# Single replacements in a nanobody against 5-carboxymethyl-2-hydroxymuconate isomerase

The starting design was a 120-residue nanobody (VHH) that sat across two helical stretches and an adjoining loop of its target, 5-carboxymethyl-2-hydroxymuconate isomerase from Alphaproteobacteria. All structures and changes in binding described here were computed, not measured.

Target sequence: MPNVKLYIDDSRYAEARPRISALLPGLRDMLCARLEVDRAACQLAVLPVLALPDQPGINAELHVLPRASRSRDRLEAVAAELRTLLAQDSGLTVAVRIVTLDAATYVALK

Starting design: ELQLVESGGGLVQAGGSLTVSCAASGDISRFYFSGWSRQAPGKERELVAEISRTGILIHADTVKGRFTISRDNAKNTLYLQMNSLKPEDTAMYYCAAGGNDRKGKIVYHWGQGTQVTVSG

Residues are numbered sequentially along each chain, without an antibody numbering scheme. In the binder's CDR1, Tyr32 and Phe33 lay on the first helical stretch, formed by target Asp29, Met30, Ala33 and Arg34. CDR2 covered the second: Ser52 and Thr54 hydrogen-bonded to target Glu81, while Ile56 and Ile58 rested along target Arg74, Ala77 and Ala80. Binder Glu50 linked the two stretches through salt bridges to target Arg34 and Arg74.

At one edge, framework Lys64 paired with target Asp73, which also had the like-charged binder Asp61 nearby. At the other, Ile106 of CDR3 leaned on target Cys32 and Ala33. Each round made one replacement in the reference, meaning the best design up to that point.

Round 1. The predicted consequence of Phe33Trp for complex formation was a loss. The CDR1 phenylalanine had rested against target Ala33 and Arg34, whereas the tryptophan variant could not be placed reliably on the target. The larger ring may have been hard to accommodate in this version of the interface. The starting design remained the reference.

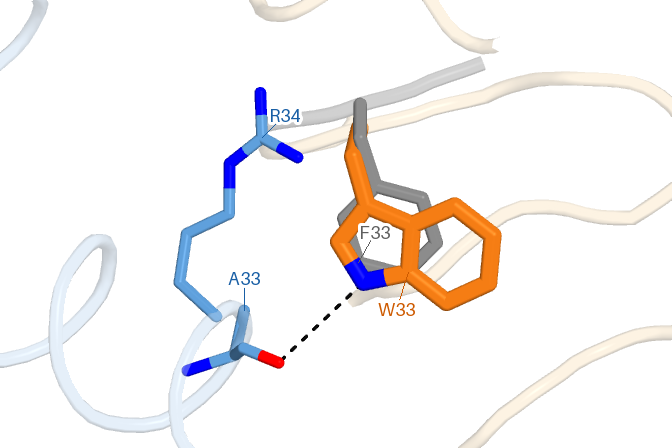
Phe33Trp beside target Ala33 and Arg34, with the old side chain in gray, the new one in orange and target residues in blue. Here and below, any dashes link polar atoms that lie close in one sampled model; the text counts only contacts that most of the models share.

Round 2. After Arg53Trp, the binder likely bound far more loosely, and the replacement was dropped. Arg53 in CDR2 had only grazed target Glu81, yet with tryptophan no dependable binding arrangement emerged. So light a contact does not explain so large a loss, although a positive charge near the glutamate may have helped.

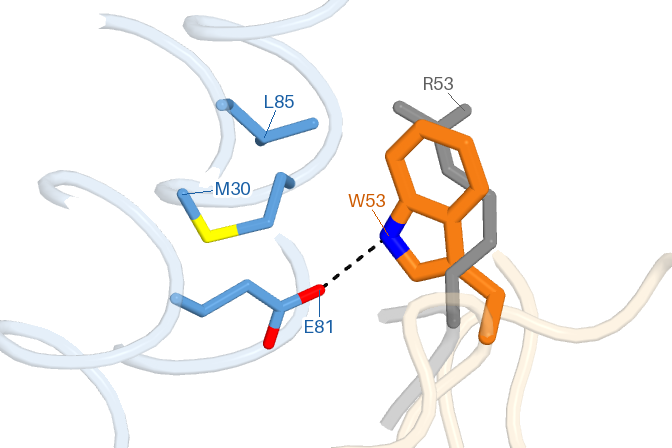
Arg53Trp with target Met30, Glu81 and Leu85.

Round 3. Once Arg53Gly was introduced, the nanobody became a much weaker binder in the prediction. In place of the arginine's faint contact with target Glu81, there was again no convincing complex. Since both a bulky ring and the absence of a side chain fared badly, arginine probably supplied something of its own, perhaps charge or support for the CDR2 loop. It stayed in the reference.

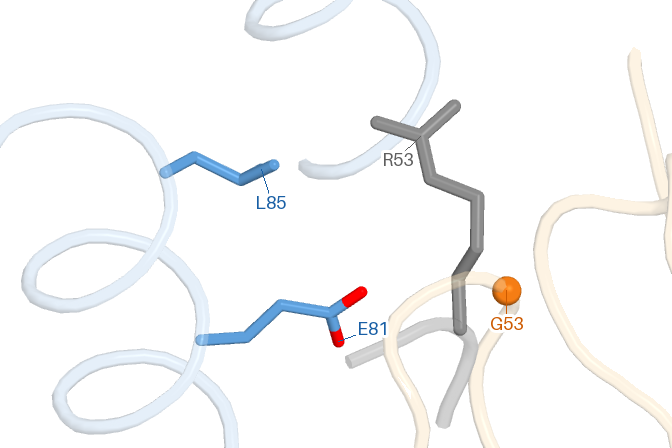
Arg53Gly with target Glu81 and Leu85.

Round 4. Asn100Met seemed to enhance the computed affinity, and this variant became the reference. The CDR3 asparagine had scarcely reached target Asp29, but methionine lay against Asp29, Cys32, Ala33 and Arg39. Nearby, binder Gly104 gained a backbone-to-backbone hydrogen bond with target Arg39, and binder Lys105 a salt bridge with target Asp38. Binder Ile106 exchanged target Ala33 for Glu36. A flexible, nonpolar side chain plausibly suited the cysteine and alanine patch and helped CDR3 settle along the target loop.

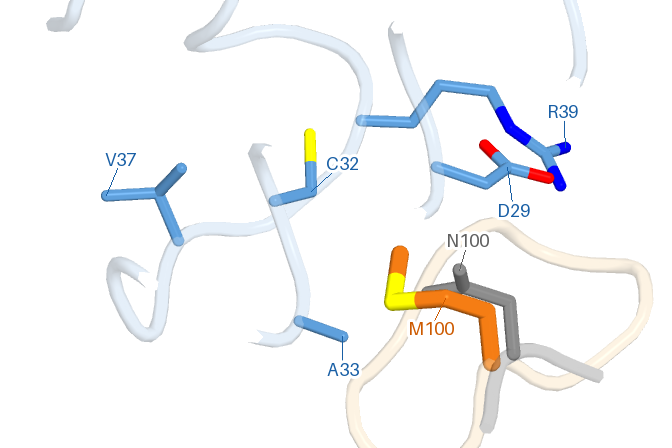
Asn100Met among target Asp29, Cys32, Ala33, Val37 and Arg39.

Round 5. With Phe33Tyr present, the binder's hold on the target was expected to stay about the same. Tyrosine kept the contact with target Arg34 but gave up Ala33. Elsewhere, binder Ile58 reached target Asp73, and binder Ile106 made a backbone hydrogen bond to target Asp38. These shifts may have offset one another, and the reference kept its phenylalanine.

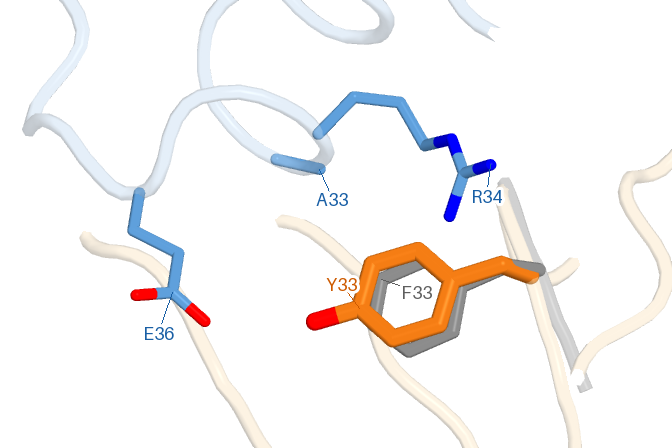
Phe33Tyr near target Ala33, Arg34 and Glu36.

Round 6. For complex formation, Ser52Lys meant a large predicted loss and was set aside. The small CDR2 serine had hydrogen-bonded to target Glu81, and the lysine variant found no clear seat on the target. Lysine can pair with glutamate, but here it was probably too long, and it may have brought its charge close to the target's arginines.

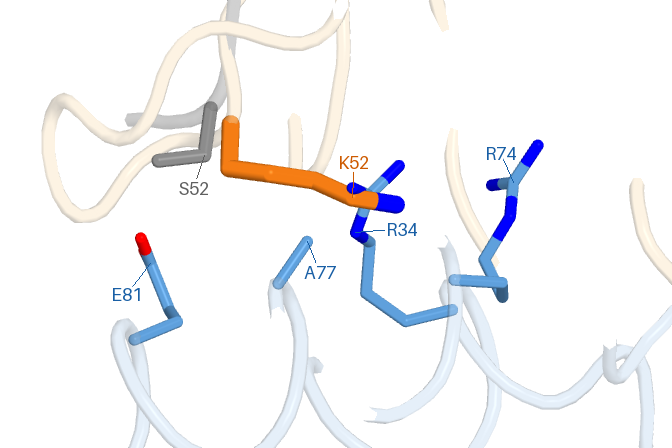
Ser52Lys, laid onto the reference's pose, with target Arg34, Arg74, Ala77 and Glu81.

Round 7. After Thr54Arg, binding was predicted to be far looser, so the reference stood. This CDR2 threonine had hydrogen-bonded to target Glu81 through both backbone and side chain, while fitting against Glu81, Thr84 and Leu85. With arginine, the binder's placement became uncertain. A long, charged side chain presumably could not reproduce that close fit to the helix.

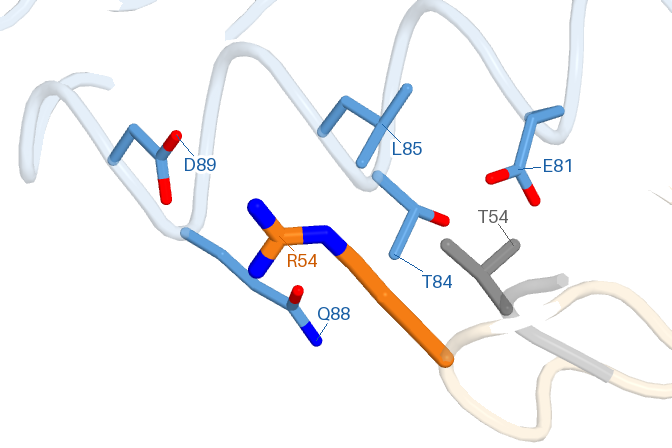
Thr54Arg with target Glu81, Thr84, Leu85, Gln88 and Asp89.

Round 8. Once Gly104Tyr was introduced, the modelled binder was neither tighter nor weaker, and glycine was retained. The backbone hydrogen bond from this CDR3 position to target Arg39 gave way to packing against the same residue. Binder Ile106 regained target Ala33 but left Glu36 and Val37. The ring apparently traded one set of contacts for another of similar worth.

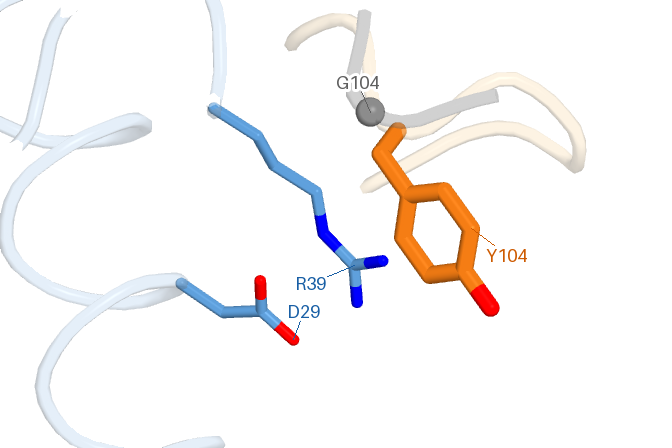
Gly104Tyr beside target Asp29 and Arg39.

Round 9. Tyr32Arg seemed to diminish the predicted affinity sharply and was not kept. The CDR1 tyrosine had covered target Asp29, Met30 and Ala33, and the arginine variant yielded no trustworthy complex. Despite the nearby aspartate, a long cationic side chain may have been a poor match for the nonpolar methionine and alanine surface.

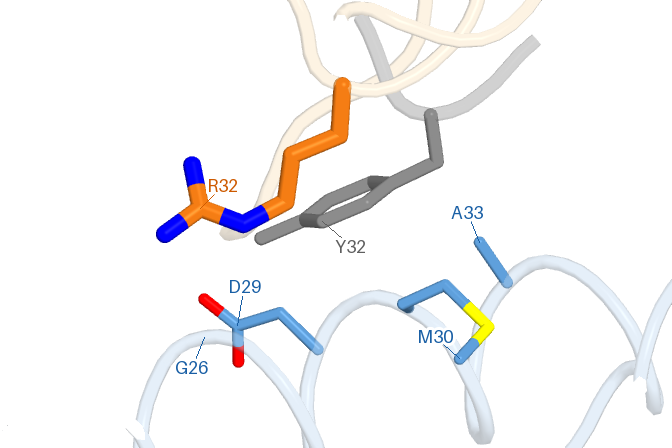
Tyr32Arg with target Gly26, Asp29, Met30 and Ala33.

Round 10. With Glu50Asp in place, the binder's grip was expected to hold about steady. The shorter CDR2 acid kept the salt bridge to target Arg34 but lost the one to Arg74. Meanwhile, the pairing of binder Lys64 with target Asp73, seen in the starting design, reappeared and may have compensated. The reference retained glutamate.

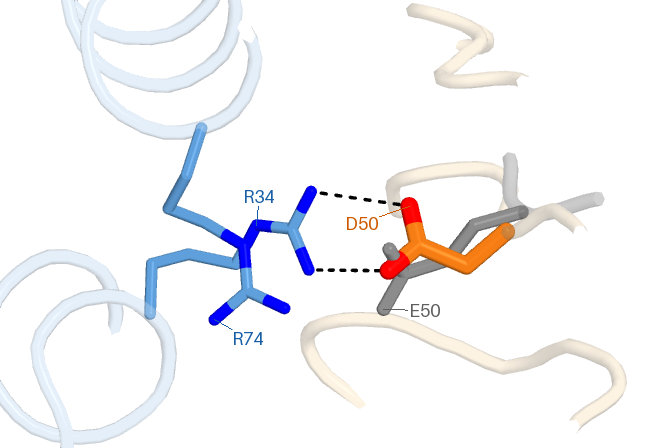
Glu50Asp with target Arg34 and Arg74.

Round 11. The computed consequence of Ile58Leu for complex formation was a gain, and it was carried forward with Asn100Met. In the reference, this CDR2 isoleucine had rested on target Ala77, while leucine lay against Asp73 and Arg74. Binder Ser52 also packed against target Glu81, and binder Lys64 regained its salt bridge to target Asp73. The two side chains differ in branching but hardly in size, so shape was the likely reason.

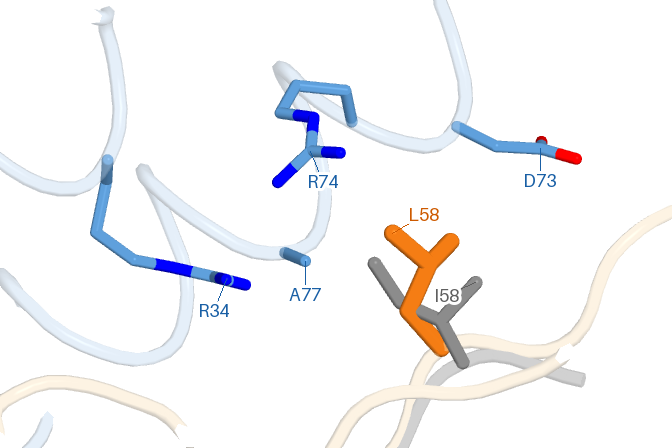
Ile58Leu among target Arg34, Asp73, Arg74 and Ala77.

Round 12. After Tyr32Asn, the binder likely bound much as before, and the reference kept tyrosine. Asparagine still touched target Ala33 but no longer Asp29 or Met30, and binder Ser52 lost its packing against target Glu81. In CDR3, however, Met100 reached target Asp38, and binder Asp101 gained a backbone hydrogen bond to target Arg39. The ring thus appeared dispensable in this background, suggesting that the loss in round 9 owed something to arginine itself.

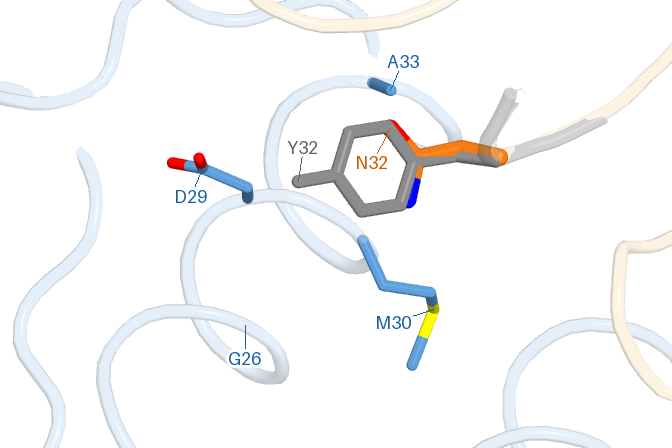
Tyr32Asn with target Gly26, Asp29, Met30 and Ala33.

Round 13. Once Phe33Trp was introduced into the Asn100Met/Ile58Leu reference, the nanobody became a tighter binder in the prediction, and the replacement was kept. Phenylalanine had touched target Ala33 and Arg34; tryptophan lay against Arg34, and binder Ile106 gained a backbone hydrogen bond to target Asp38. An indole offers a broad, electron-rich face to an arginine. The same replacement had lost ground in round 1, so its benefit apparently depended on one or both of the intervening changes.

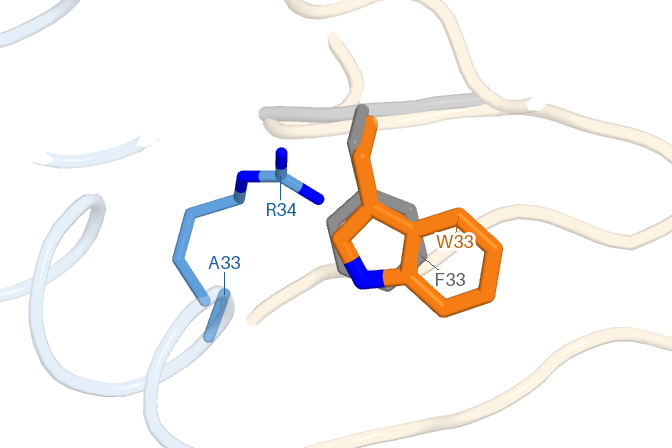
Phe33Trp beside target Ala33 and Arg34.

Round 14. Glu50Tyr seemed to cut the computed affinity severely and was discarded. Glutamate had formed salt bridges with target Arg34 and Arg74, and with tyrosine the binder had no well-defined position. Given that aspartate had been tolerated, this site probably called for a negative charge, a compact side chain or both.

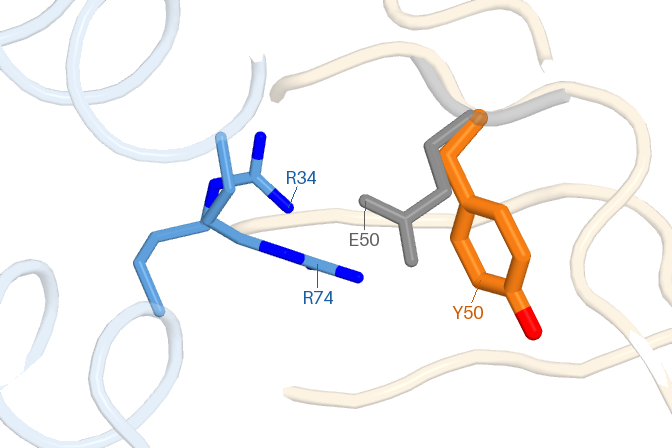
Glu50Tyr, laid onto the reference's pose, with target Arg34 and Arg74.

Round 15. With Thr54Tyr present, the binder's hold was predicted to loosen, so threonine stayed. Tyrosine still lay against target Glu81 and Leu85, but the hydrogen bonds to Glu81 and the contact with Thr84 were gone. Together with round 7, this suggested that large side chains disturbed the close approach of CDR2 to the helix.

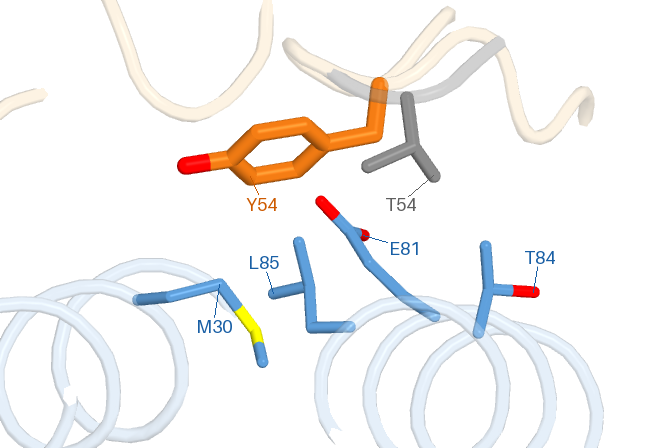
Thr54Tyr with target Met30, Glu81, Thr84 and Leu85.

Round 16. For complex formation, Phe31Val brought a predicted gain, and the variant became the reference. Neither side chain at this CDR1 position made a consistent contact with the target, although binder Met100 now reached target Asp38. The contacts do not readily explain the gain, which may have come indirectly through loop shape.

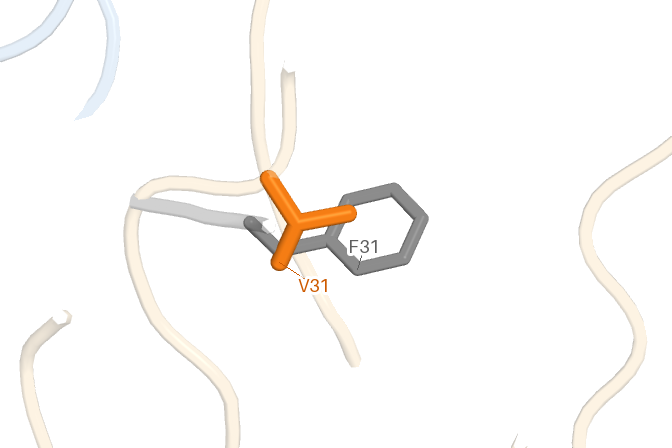
Phe31Val, with no target residue close enough to be drawn.

Round 17. After Ser52Asp, the binder likely bound far more loosely, and the reference was unchanged. Serine had both hydrogen-bonded to and packed against target Glu81, whereas the aspartate variant could not be positioned with any certainty. A carboxylate lacks serine's hydrogen-bond donor and would probably repel the glutamate. As lysine had also fared badly, the position appeared to favor a small, neutral donor.

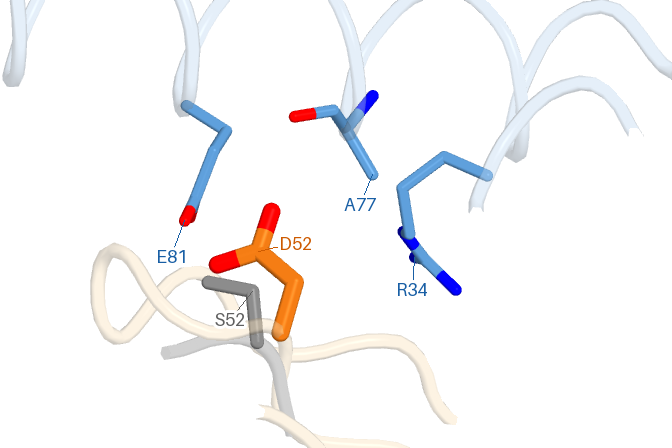
Ser52Asp, laid onto the reference's pose, with target Arg34, Ala77 and Glu81.

The best design in the series was Phe31Val/Phe33Trp/Ile58Leu/Asn100Met. It ranked far above the starting design in predicted binding, and its interface was modelled with confidence.

Final design: ELQLVESGGGLVQAGGSLTVSCAASGDISRVYWSGWSRQAPGKERELVAEISRTGILLHADTVKGRFTISRDNAKNTLYLQMNSLKPEDTAMYYCAAGGMDRKGKIVYHWGQGTQVTVSG

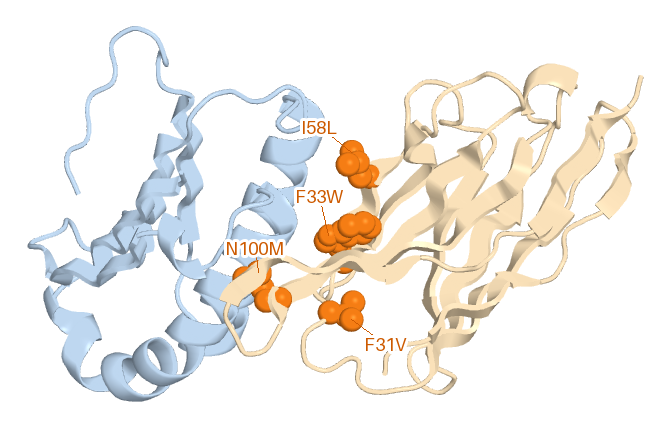
The whole final complex, with the target in pale blue, the binder in pale orange and the side chains of Phe31Val/Phe33Trp/Ile58Leu/Asn100Met as orange spheres.

Against this target, the predictions favored a closely fitted CDR2. That meant small hydroxyl-bearing residues at binder positions 52 and 54 facing target Glu81, and an acid at position 50 facing target Arg34 and Arg74. Arginine was preferred at position 53 despite its sparse contacts. Aliphatic side chains at 56 and 58 lined the helix, with leucine ahead of isoleucine at 58, and binder Lys64 paired with target Asp73.

Across the rest of the site, they favored an aromatic residue at binder position 33 against target Ala33 and Arg34, with tryptophan ahead only in the Asn100Met/Ile58Leu background. Valine was preferred to phenylalanine at position 31. Methionine at position 100 suited the patch around target Cys32 and Ala33, while binder Gly104, Lys105, Ile106 and Tyr108 ran along the target loop from Glu36 to Arg39. On the binder, the predictions argued against lysine or aspartate at 52, large side chains at 54, tyrosine at 50, arginine at 32, and tryptophan or glycine at 53.